# A helical minibinder against a DbpA-like RNA binding protein

The starting design was a 69-residue minibinder that laid its third helix across a DbpA-like RNA binding protein from Bacilli, with its second helix touching one edge of the site. All structures and binding effects described here were computed, not measured.

Target sequence: MQAPSEVDVGQGLDDFQRKINVGVELKKDRREQLNKQIMKLNFNGGKKKKFRAVDFVGTIAKLEGVTADDIGIITILDHATDVEILNGKGSLVLELMKNTTVKGKQLKVRRGNK

Starting binder: SLSPKEMLDLLLKEFPNPEVQRIIRRLFREAMRDLGGKISEETLYIMYIWIRNRAKRELEIIEEKEANQ

The binder's Ile46, Met47 and Trp50 covered a hydrophobic patch around target Val57. Around them, salt bridges joined binder Asp34, Glu42, Arg57 and Glu64 to target Arg52, Lys62, Glu84 and Arg31, respectively. Each mutant was made from, and compared with, the current lead, which at first was this design.

## The charged rim and the central tryptophan

The first mutant combined Asp34Leu and Glu42Asp, altering the acids paired with target Arg52 and Lys62. Its predicted hold on the target was far weaker. It could not be placed reliably, though burdening a polar edge with leucine and shortening the other acid were both plausible costs.

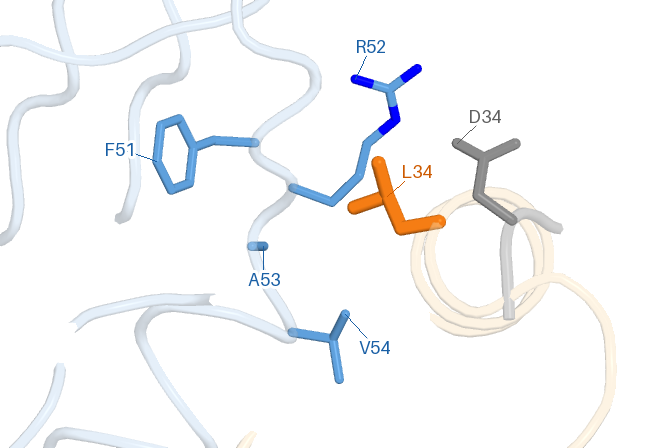
Asp34Leu overlaid on the earlier pose, with the old side chain gray, the new one orange, and target Phe51, Arg52, Ala53 and Val54 blue. Here and below, any dashes link polar atoms that lie close in one sampled model; the description keeps to bonds found in a majority of the models.

Glu42Lys and Arg54Glu reversed two charges, one paired with target Lys62 and the other grazing target Ile73. Predicted affinity was far lower than the current lead's. No dependable pose emerged. Lysine facing lysine suggested repulsion, but either reversal could have been responsible.

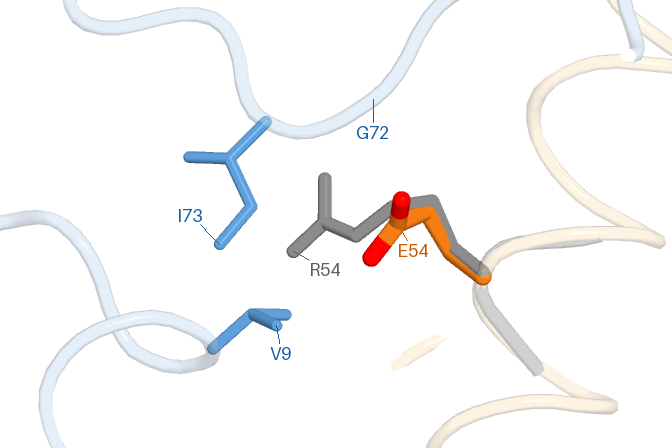
Arg54Glu overlaid on the earlier pose, near target Val9, Gly72 and Ile73.

Trp50Phe came with Asn68Asp. Binder Trp50 lay against target Ala53, Val57, Ile71 and Ile74 and hydrogen-bonded to the target backbone at Ile71 and Gly72, whereas binder Asn68 had no lasting contact. The prediction was far worse, and the binding geometry uncertain. Phenylalanine is smaller and lacks the indole NH, so it probably sacrificed both packing and hydrogen bonding.

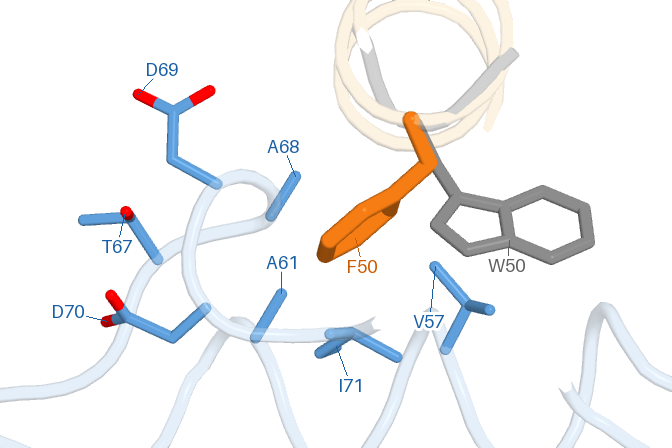
Trp50Phe overlaid on the earlier pose, near target Val57, Ala68 and Ile71.

Asn53Glu replaced a hydrogen-bond partner of target Asp69, while Asn68Glu altered the binder's free end. The result was a looser predicted binder than the current lead. Its contacts were unresolved, but exchanging an amide for an acid beside an aspartate would remove a donor and invite repulsion.

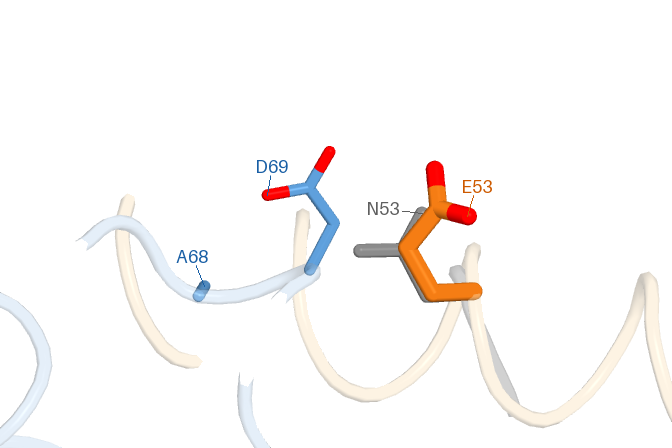
Asn53Glu beside target Ala68 and Asp69.

## Along helices 2 and 3

Leu35Tyr and Thr43Ala changed a leucine resting on target Val54 and a threonine hydrogen-bonded to target Lys62. Computed affinity came out behind the current lead's. Without a trustworthy pose, crowding by the tyrosine ring remained a guess, inseparable from the loss of the threonine hydroxyl.

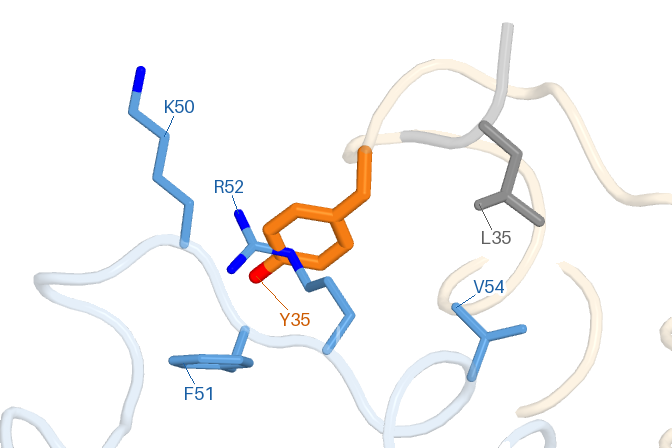
Leu35Tyr overlaid on the earlier pose, near target Lys50, Arg52 and Val54.

Ile46Phe and Asn53Tyr introduced two aromatic rings. The isoleucine had nestled against target Val57, Ala61 and Lys62, and the asparagine had bonded to target Asp69. Together the changes reduced predicted binding. The complex was poorly defined, perhaps because one or both rings were too bulky for this face of the helix.

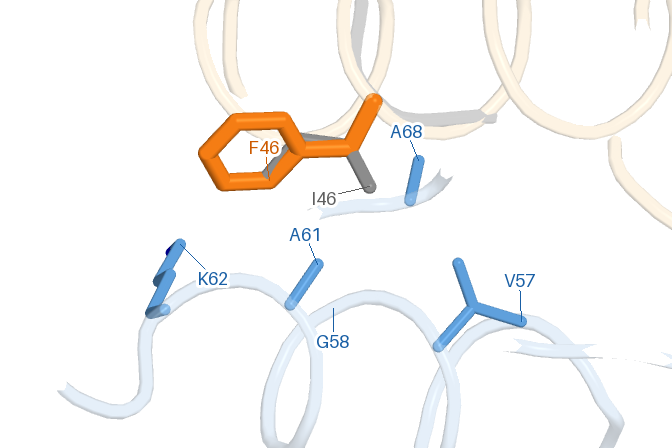
Ile46Phe overlaid on the earlier pose, near target Val57, Ala61 and Lys62.

Arg26His changed a residue with no regular target partner, and Asp34Arg reversed the charge facing target Arg52. The modelled hold was far weaker, with no settled pose. Binder Arg33 already sat near that target arginine, so another bulky cation may have been hard to accommodate.

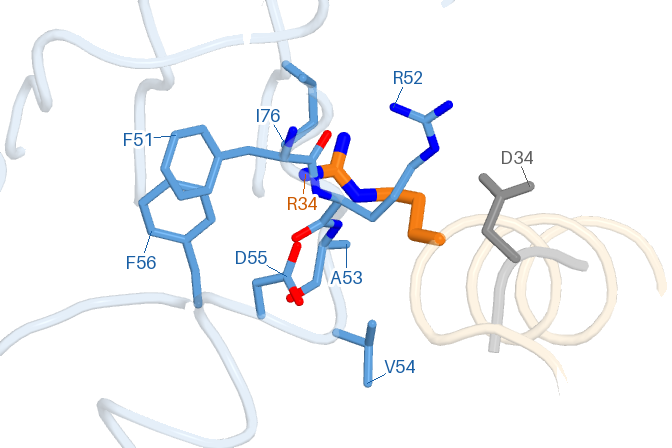
Asp34Arg overlaid on the earlier pose, near target Arg52, Val54 and Asp55.

Glu42Gln neutralized the partner of target Lys62, while Trp50Asn removed the large ring from the hydrophobic patch. Predicted affinity was far lower, and the binder could not be positioned with confidence. Asparagine can donate a hydrogen bond but covers little surface, which suggested, as phenylalanine had, that the indole's size mattered.

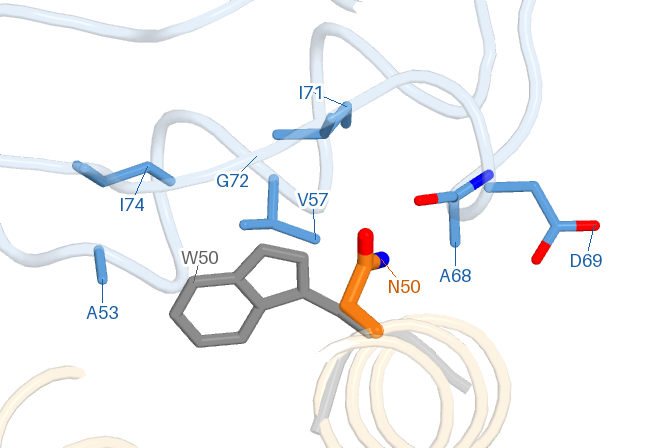
Trp50Asn overlaid on the earlier pose, near target Ala53, Val57, Ile71 and Ile74.

## The hydrophobic patch and its outskirts

Leu35Met altered the contact with target Val54, and Arg57Val removed the salt bridge to target Glu84. This mutant was predicted to be far worse. No reliable contacts could be read, but valine has neither arginine's reach nor its charge, a likely cost whatever the methionine contributed.

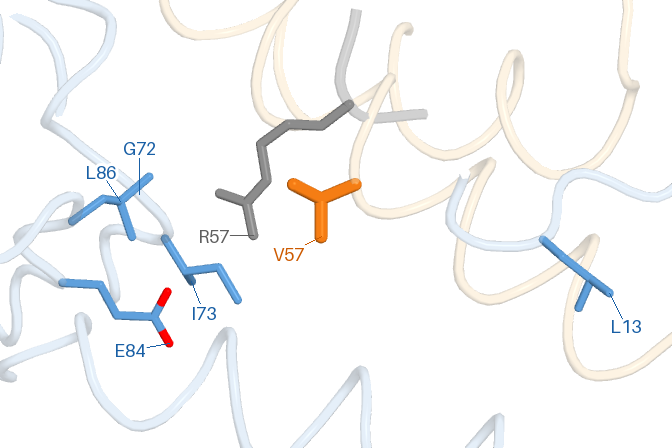
Arg57Val near target Ile73, Glu84 and Leu86.

Leu10Ile changed a helix 1 residue with no persistent target contact, and Ile61Glu replaced a side chain that brushed target Arg31. The result was a far tighter predicted binder, and it became the current lead, carrying both changes forward. The pose shifted, neither new residue touched the target consistently, and binder Asp34 lost its salt bridge to target Arg52. An acid may have suited the neighborhood of target Arg31, but the contacts did not explain the gain.

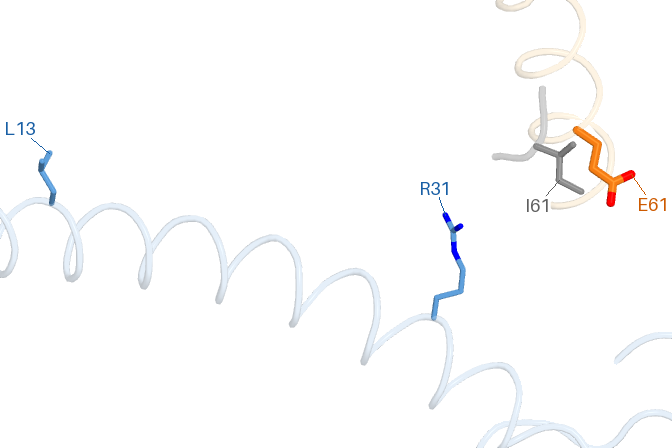
Ile61Glu near target Leu13 and Arg31.

Leu35Glu was paired with Trp50Met. The leucine now only skimmed target Arg52 and Val54, while the tryptophan still filled its patch and bonded to the backbone of target Gly72. Computed affinity came out far behind the current lead's, with no convincing pose. Methionine is hydrophobic but offers no broad ring or side-chain donor, and a charge beside target Val54 may have added to the penalty.

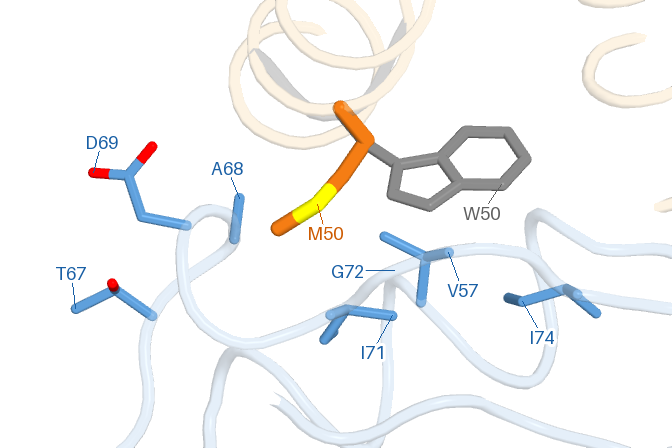
Trp50Met overlaid on the earlier pose, near target Val57, Ile71, Gly72 and Ile74.

Asp34Phe and the loop change Ile39Val altered residues in glancing contact with target Arg52 and Val54, respectively. They greatly reduced predicted binding and left the placement uncertain. Since the aspartate's salt bridge was already gone, the repeated losses with changes at binder position 34 hinted at a preference for something small and polar, although it was never changed alone.

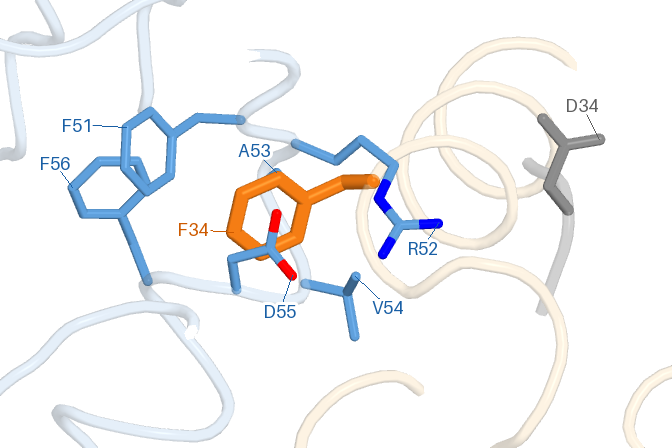
Asp34Phe overlaid on the earlier pose, near target Arg52, Val54 and Phe56.

## Around target Val54, Lys62 and the Ile73 strand

Ala31Gly changed a residue whose backbone hydrogen-bonded to that of target Val54, and Glu42Arg replaced an acid leaning on target Lys62. The predicted grip was far weaker. There was no secure pose to inspect, but glycine could have loosened helix 2, and arginine could have repelled the target lysine.

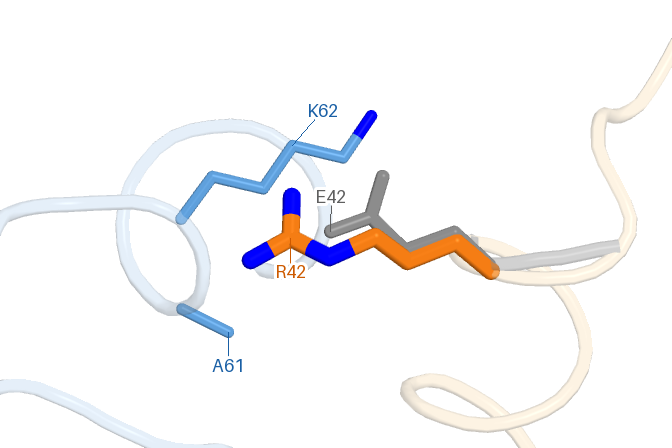
Glu42Arg overlaid on the earlier pose, near target Ala61 and Lys62.

Ala31Ser changed the same alanine by target Val54, while Arg54Thr shortened a side chain that only grazed target Ile73. Predicted affinity was far higher, and the mutant became the current lead with both changes retained. Binder Thr54 hydrogen-bonded to the backbone of target Gly72 and sat against target Ile73, whereas binder Ser31 only brushed target Val54.

The pose shifted too. Binder Asp34 settled against target Arg52 and Val54, and binder Ile49 against target Asp69. Binder Glu42 and Thr43 gave up their packing and hydrogen bond with target Lys62, and binder Ile46 its packing with target Val57. Threonine's short reach, with a hydroxyl and a methyl, plausibly suited the exposed strand, though the serine's share was not isolated.

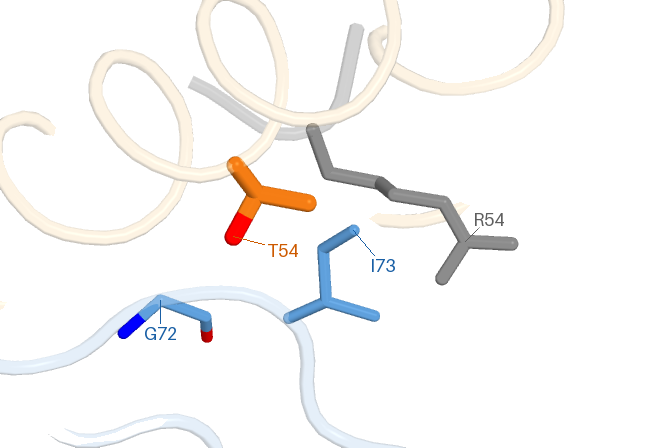
Arg54Thr beside target Gly72 and Ile73.

Leu35Val shortened a residue resting on target Val54, and Glu60Arg reversed a charge that just reached target Leu34. The prediction was far worse. Binder Val35 scarcely met target Val54, and binder Arg60 found no steady partner. The pose moved, restoring the backbone bond to target Val54 and the contacts with target Lys62, but undoing the new packing of binder Asp34 and Ile49. Valine may have been too short to support the current lead's arrangement.

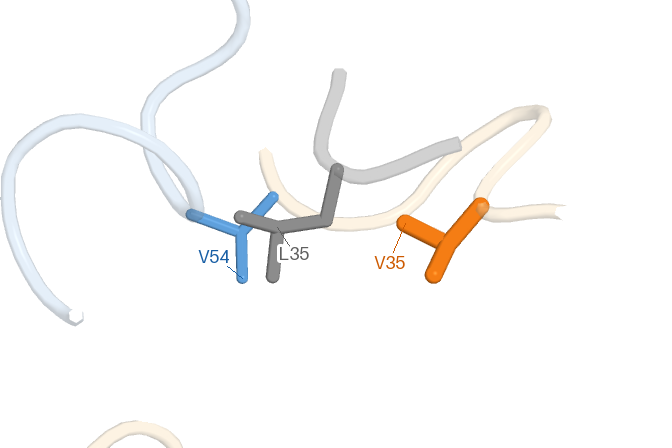
Leu35Val beside target Val54, with the old binder overlaid on the new pose.

Glu41Tyr changed a residue without a stable target contact, and Glu58Ser trimmed one lying against target Ile73. The mutant was predicted to bind about as tightly as the current lead and was not kept. The tyrosine gained no lasting contact, and the serine only skimmed target Ile73, suggesting that the glutamate's packing contributed little.

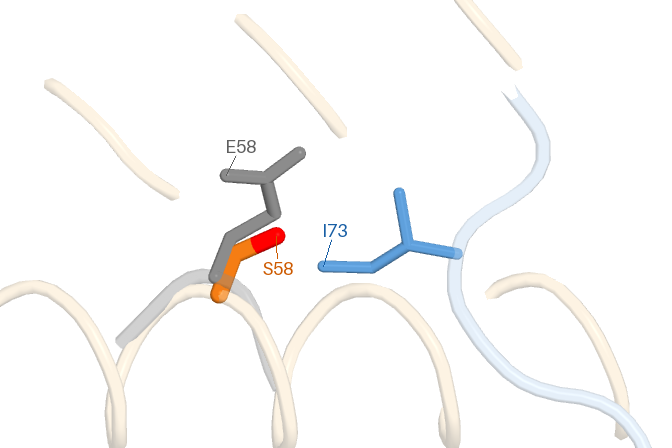
Glu58Ser beside target Ile73.

Lys5Arg and Ile62Leu were conservative changes in helices 1 and 3, at positions that did not consistently meet the target. Computed affinity came out about even, and the current lead stayed. Neither replacement engaged the target, which probably accounted for the lack of effect.

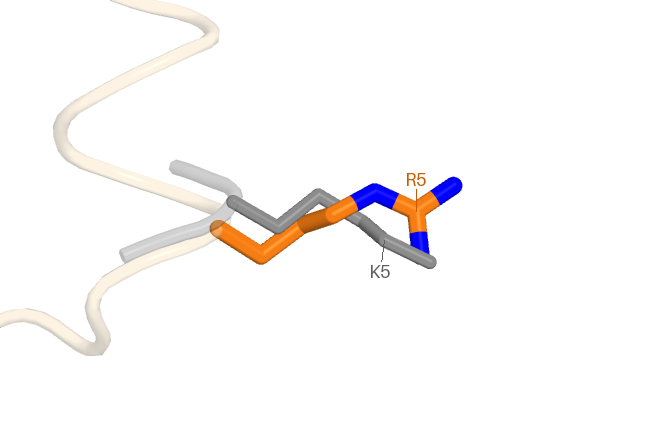
Lys5Arg, with no target residue close enough to be drawn.

## What this target wants from a binder

The best design carried Leu10Ile, Ala31Ser, Arg54Thr and Ile61Glu. It was predicted to bind far better than the start, with a confidently modelled interface.

Final binder: SLSPKEMLDILLKEFPNPEVQRIIRRLFRESMRDLGGKISEETLYIMYIWIRNTAKRELEEIEEKEANQ

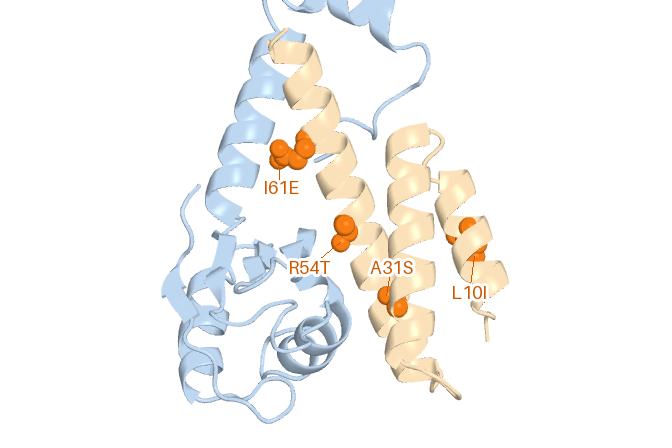
The final complex, with the target pale blue, the binder pale orange and side chains that differ from the start as orange spheres.

Because changes always came in pairs, preferences at single positions remained inferences. The predictions favored tryptophan at binder position 50, covering target Ala53, Val57, Ile71 and Ile74 while bonding to the target backbone at Gly72. Medium-sized hydrophobic residues surrounded it: binder Leu35 and Met47 on target Val54, and binder Ile46 and Ile49 on target Ala68.

Compact polar side chains were favored beside this core. Binder Asn53 bonded to the target backbone at Ala68, Asp69 and Ile71, binder Thr54 met the target strand at Gly72 and Ile73, and binder Asp34 fitted against target Arg52 and Val54. Farther along, charges were complementary. Binder Arg57 paired with target Glu84 while lying across target Ile38, Ile73 and Leu86, and in the final pose binder Glu61 paired with target Arg31.

The predictions went against mutants that replaced binder Trp50, Leu35 or Arg57, added bulk at binder positions 34, 46 or 53, or placed like charges opposite target Arg52, Lys62 or Asp69. Binder positions 5, 41, 58 and 62 tolerated the changes tried, with no predicted gain.